The target is a cupin type-2 domain-containing protein from Myxococcota.

Target sequence: MAPPGTATVALLAQGNNAFVARLEMDAGAAVPEHADADEEYIVVLEGRGVITIDGVQTEIGPGSTVFMPAGATVSYQNGDAPMIALQIFAGPASAAKYERWTPIEE

Starting binder: GSSAFVFDLFDLSMSAAEFVSLLSFSLRAMRDEGIKLSSDDFIRLFAYFLAELAETGEEYTLDEKKERFRGRLPEFREWVRRRQ

Structure prediction before any mutation:
Amino acid sequence: MAPPGTATVALLAQGNNAFVARLEMDAGAAVPEHADADEEYIVVLEGRGVITIDGVQTEIGPGSTVFMPAGATVSYQNGDAPMIALQIFAGPASAAKYERWTPIEE
Amino acid sequence: GSSAFVFDLFDLSMSAAEFVSLLSFSLRAMRDEGIKLSSDDFIRLFAYFLAELAETGEEYTLDEKKERFRGRLPEFREWVRRRQ
């Protein structure tokens, strides 16, 4: 569970087995160690930070594409500026995770 | 009353891996051409490009989609220039 007020996620699209979200993280924010059942891709549009995948640390920044295999242990430490990235989740758990999201109508 | 939003910004007819490949290619192509956009303007431009591809009704391979994005770089550069 990410700490409150450290990240903002907006759902941009949902397909049969994948969805795309816009992730924004405050400067200095961190995502604690976790693992998801689904594959995840992150494409960094702006900002920089250090991602740890299965114990291996990698610096990421604008233009970086990161792949996290299903079940990988992941954590992230954002740098000194806000980060904006696109997240692409793939797999059956991704679709189920957001099934309760519906478009606001009126 | 309140406004309604539909989450249908991107065409997801391709696999996640193919989508990411096209997205990464497009971002790199824009950067290599020196076309500077905010993150949100890039997201909108990429979504527009995918919507136009879908509207053609044609089935494109991943490589064809990449080449079509590359072919529109002069148009994208002019669009950015006019907004400055």

All structures and binding effects described here are computed, not measured.

## Mutant 1: A16->L and D40->E

The starting binder is the first template, the design to beat. Its A16 grazes target A18, Y41, I88 and A90, and its D40 forms a salt bridge with target R22. With both swaps, the binder is predicted to bind far less readily. No reliable complex emerges, and this mutant cannot separate the two effects.

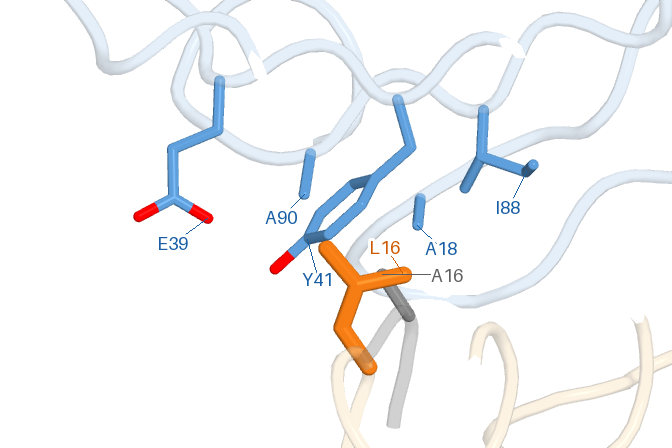
A16->L near target A18, Y41, I88 and A90, with the old side chain gray, the new one orange and target residues blue. These views use one predicted model apiece and draw its polar contacts as dashes; the description keeps to bonds found in a majority of the models.

## Mutant 2: S2->F

Binder S2, in helix 1, brushes target E105 and E106. With phenylalanine here, the modelled hold stays about the same. The ring lies against target L12 and R22 to no evident benefit, and the template is unchanged.

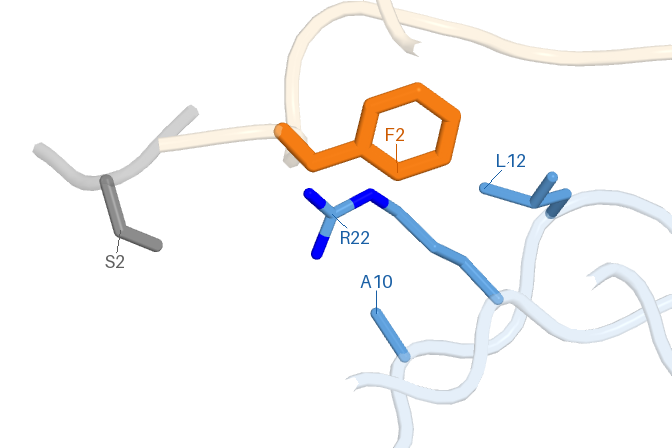
S2->F with target A10, L12 and R22.

## Mutant 3: D40->E

This swap alone alters the helix 3 partner of target R22. It is expected to lower affinity sharply, and the binder cannot be placed with confidence. Glutamate keeps the charge but adds a methylene, so the salt bridge may depend on aspartate's shorter reach.

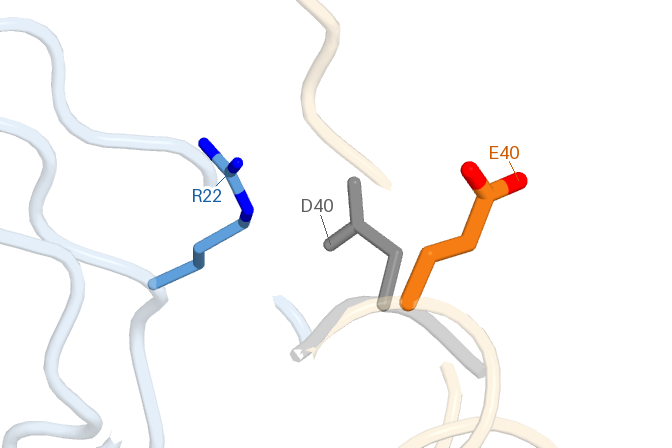
D40->E beside target R22.

## Mutant 4: R28->N

Binder R28, in helix 2, has no lasting contact with the target. Carrying asparagine, the binder is predicted to bind more readily, and this mutant becomes the template. N28 rests against target G63 and hydrogen-bonds to its backbone, while binder L27 gains contact with G63 and binder R31 with target P62. A short amide probably suits the exposed glycine backbone better than a long, flexible arginine.

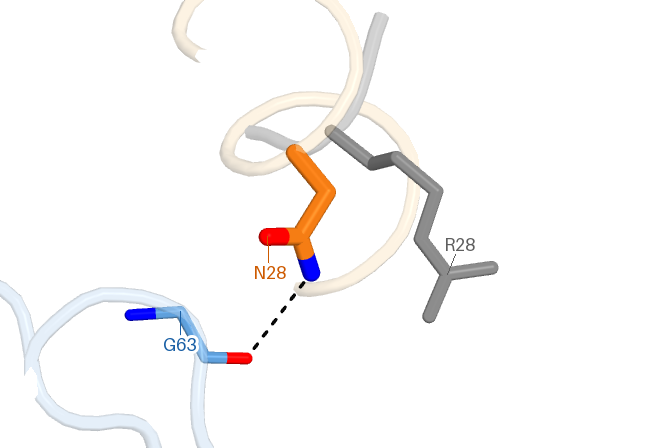
R28->N beside target G63.

## Mutant 5: V20->M

Binder V20 sits against target Y41 and I88. With methionine present, the computed hold loosens greatly. M20 keeps these partners and reaches target T65, and binder S3 and F5 form backbone hydrogen bonds with target V9. However, binder L27 and N28 lose target G63, suggesting that the longer side chain unseats helix 2.

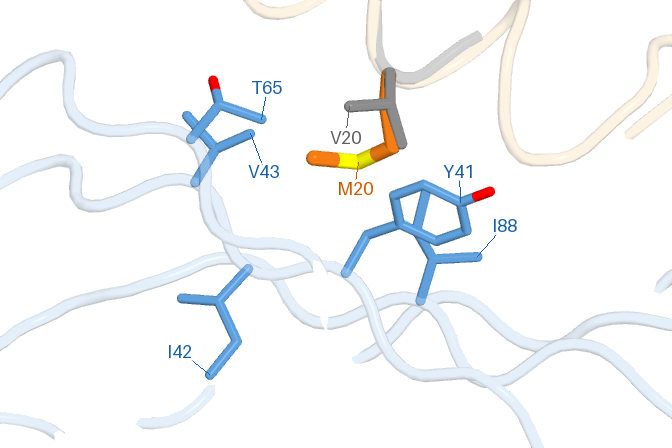
V20->M among target Y41, V43, T65 and I88.

## Mutant 6: S2->Q and D40->E

In the current template, binder S2 shares a backbone hydrogen bond with target E106, and binder D40 pairs with target R22. The swaps are expected to reduce affinity severely, and no dependable binding mode is found. D40->E does this alone, so little is learned about glutamine.

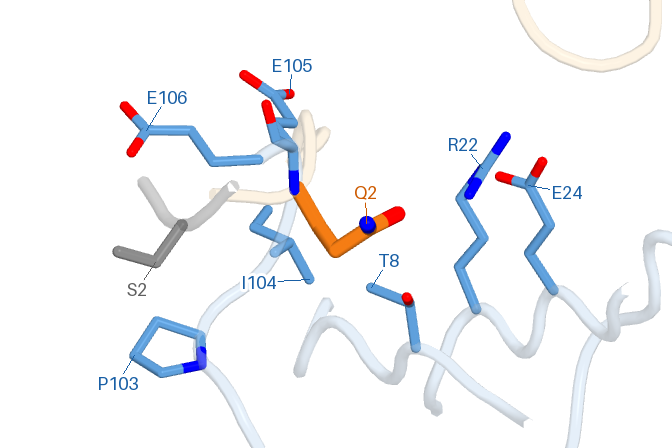
S2->Q near target R22, I104, E105 and E106.

## Mutant 7: S2->P and S3->L

Binder S2 bonds to the backbone of target E106, and binder S3 skims target E105 and E106. The mutant is predicted to bind much as before, and the template stays. P2 leans on target E106 and L3 on target L12, while binder R31 loses a hydrogen bond to the target P62 backbone. The binder's N-terminus appears tolerant of change.

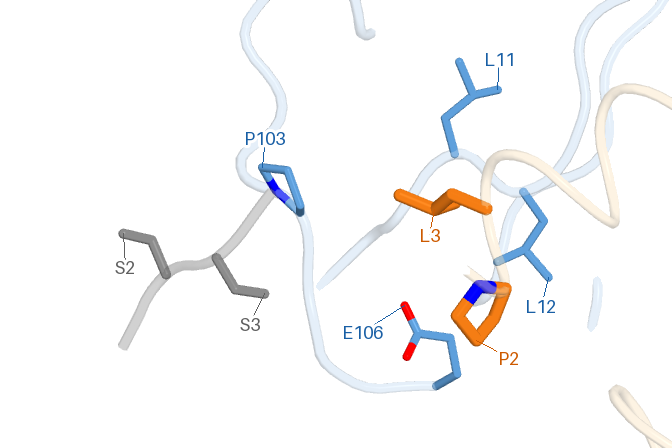
S2->P and S3->L with target L11, L12, P103 and E106.

## Mutant 8: D8->N and A17->H

Binder D8 lightly contacts target L12, and binder A17 lightly contacts target Y41. With both swaps, the modelled grip weakens drastically, leaving no credible complex. Histidine may crowd the tyrosine, but neither swap is tested alone.

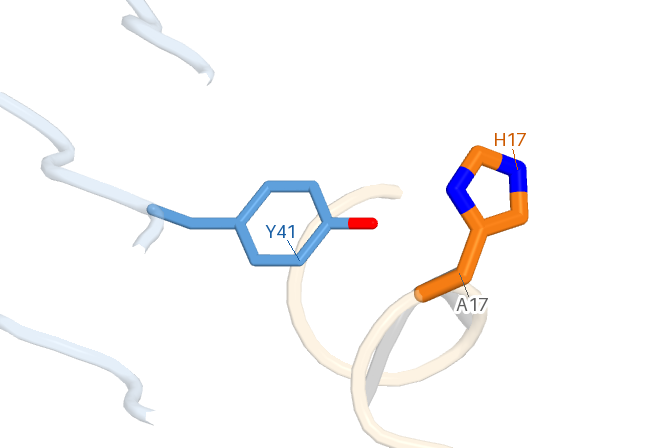
A17->H beside target Y41.

## Mutant 9: F19->I and N28->S

Binder F19 covers target V20 and I88, and binder N28 bonds to the target G63 backbone. The pair is expected to lower affinity greatly. I19 only grazes target A18 and I88, and S28 finds no stable partner. The binder repositions, bringing its A16 against target Y41 while its L27 and R31 leave target G63 and P62. Both smaller side chains give up contacts, so either could be responsible.

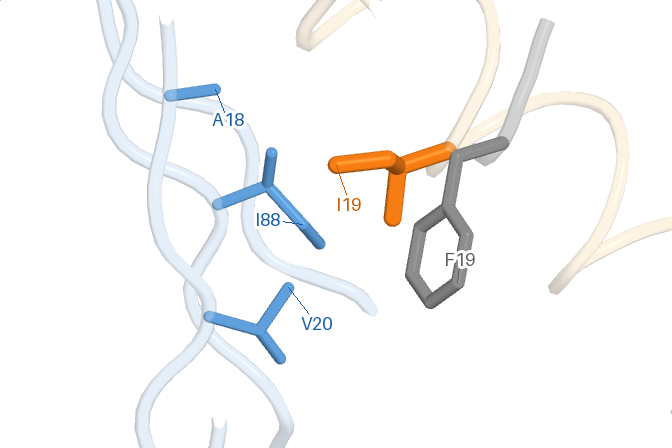
F19->I with target A18, V20 and I88.

## Mutant 10: L23->M

Binder L23 nestles against target V43 and L86. With methionine, the binder is predicted to bind much less readily, and its placement becomes uncertain. Both residues are hydrophobic, so this patch of the target's strands probably needs leucine's branched shape.

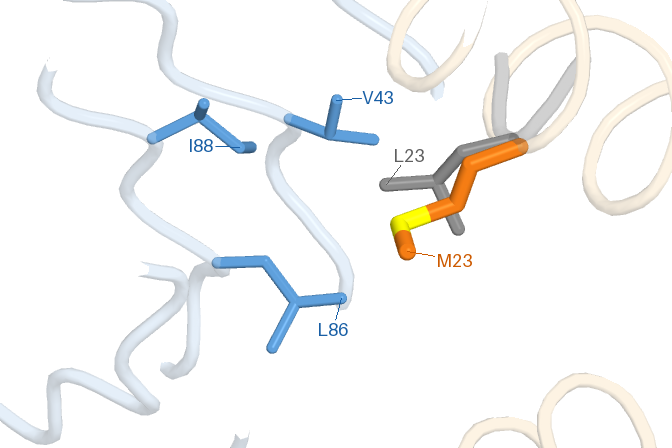
L23->M among target V43, L86 and I88.

## Mutant 11: F5->Y and F19->M

Binder F5 has no persistent partner, whereas binder F19 lies on target V20 and I88. Once both are swapped, the computed hold is far looser, with no trustworthy complex. Loss of the F19 ring, shared with mutant 9, is a plausible cause, although a second swap is present in each case.

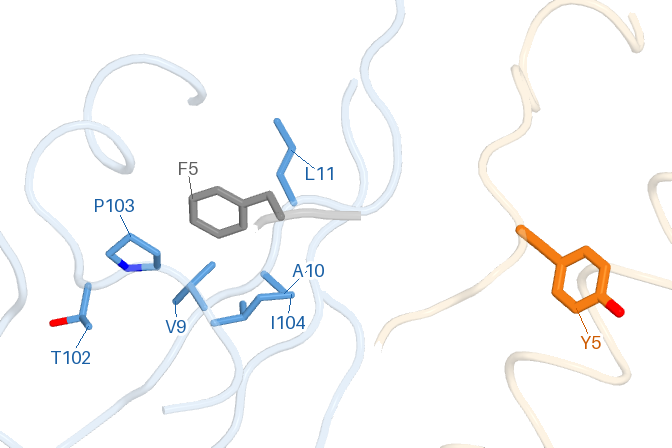
F5->Y near target V9, A10, L11 and I104.

## Mutant 12: D11->L and S39->A

Binder D11 makes no consistent contact, and binder S39 touches target L45 and I84 and hydrogen-bonds to target E46. The swaps are expected to raise affinity, and this mutant is the new template.

L11 settles against target A13, A18 and V20. A39 keeps serine's partners, bonding to E46 through the backbone. As the binder shifts, its D8 meets target A13 and bonds to the target Q14 backbone, while its F10 leaves A13. Leucine covering a nonpolar patch is a likely reason for the gain, but alanine may also contribute.

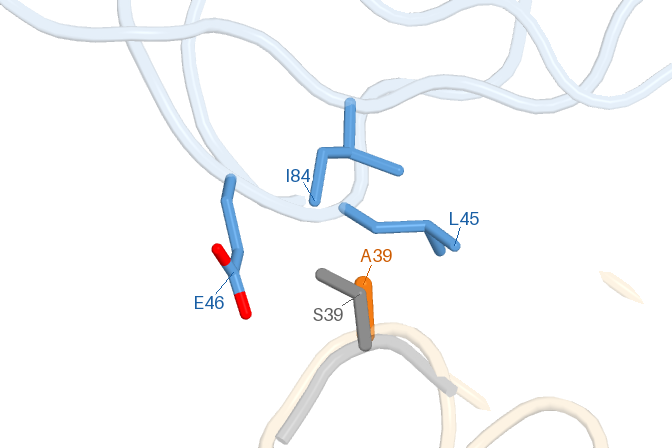
S39->A with target L45, E46 and I84.

## Mutant 13: V20->A

Binder V20 still contacts target Y41 and I88. With alanine, the binder is predicted to bind less readily. A20 retains only Y41, which binder A17 now also touches. Since longer methionine also fares poorly, valine seems the closest fit of those tried.

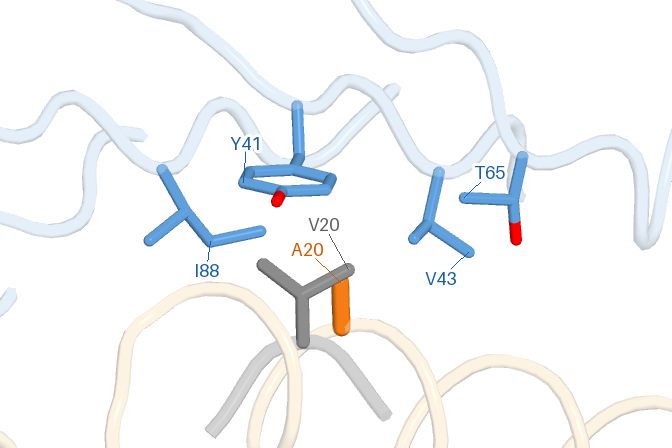
V20->A among target Y41, V43, T65 and I88.

## Mutant 14: D8->A and L12->R

Binder D8 contacts target A13 and bonds to the target Q14 backbone, while binder L12 brushes target N16. With both swaps present, the modelled hold tightens, and this mutant becomes the template.

A8 only skims target A13 and Q14, but R12 lies against target N16. Binder F7 gains target V20, binder L11 gains target F19, and binder F19 loses target V20. Arginine may suit the polar loop better than leucine, or helix 1 may sit better overall; neither swap can be credited alone.

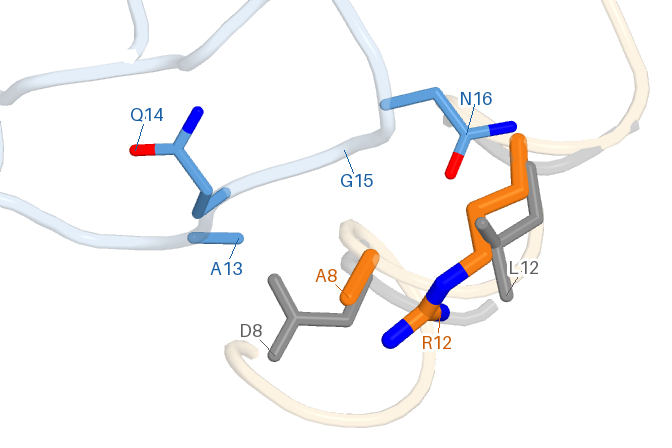
D8->A and L12->R with target A13, Q14, G15 and N16.

## Mutant 15: A17->V and R31->E

Binder A17 grazes target Y41, and binder R31 rests on target P62 and bonds to its backbone. The swaps are expected to lower affinity. V17 presses on Y41, and E31 trades P62 for a hydrogen bond to the target G63 backbone. Glutamate cannot donate to a backbone carbonyl as arginine can, which may explain the decline, though the added bulk of valine could also matter.

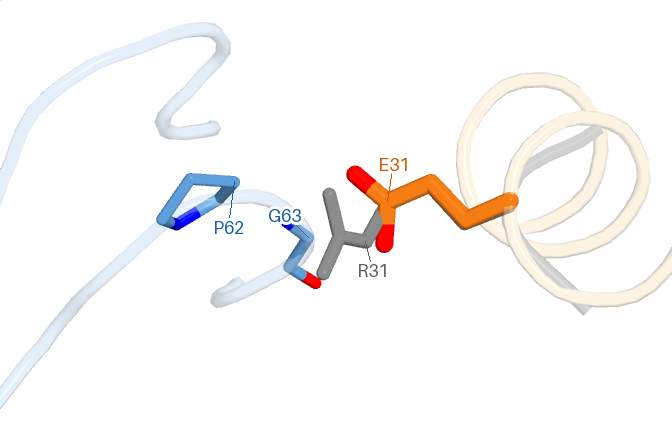
R31->E with target P62 and G63.

## Mutant 16: L11->F and I43->M

Binder L11 contacts target A13, F19 and V20, and binder I43 contacts target L45 and L86. This mutant is predicted to bind far less readily. F11 leaves A13, keeps its other partners and reaches target G15 and A18, while M43 adds target R22. The contacts do not explain the drop, and either swap may fit poorly.

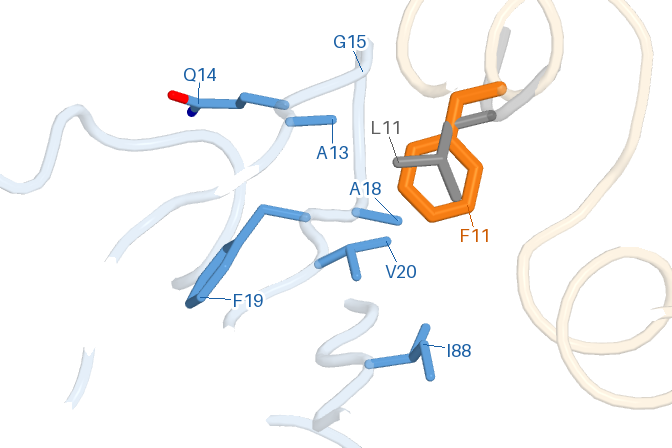
L11->F among target A13, G15, A18, F19 and V20.

## What the predictions favor

The best design is mutant 14, which carries D8->A, D11->L, L12->R, R28->N and S39->A. It has a confidently modelled interface and is predicted to bind far better than the starting binder.

Final binder: GSSAFVFALFLRSMSAAEFVSLLSFSLNAMRDEGIKLSADDFIRLFAYFLAELAETGEEYTLDEKKERFRGRLPEFREWVRRRQ

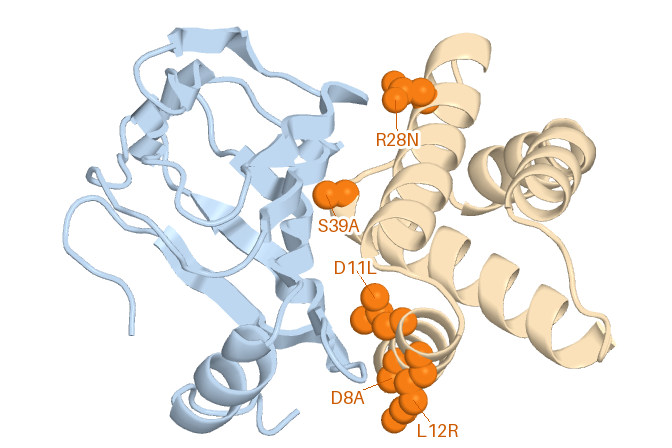
The final complex, with the target pale blue, the binder pale orange and side chains that differ from the start as orange spheres.

The predictions favor closely fitted nonpolar side chains across the target's strands. Binder F7 and L11 cover target V20 and its surroundings, binder F19 and V20 meet target I88, and binder L23 fits target V43 and L86. Binder L27, A39, F42 and I43 gather around target L45.

Around this surface, the models favor polar partners: binder D40 for target R22, binder S24 for target T65, binder N28 and R31 for the backbone of target G63 and P62, and binder R12 beside target N16. Of these, only D40 and N28 are tested by single swaps.

The clearest things to avoid in the binder are glutamate at 40, methionine at 20 or 23, and alanine at 20. Paired swaps also argue, less firmly, against replacing F19, R31 or I43 and against enlarging L11 or A17. Hydrophobic swaps at binder positions 2 and 3 bring no predicted gain.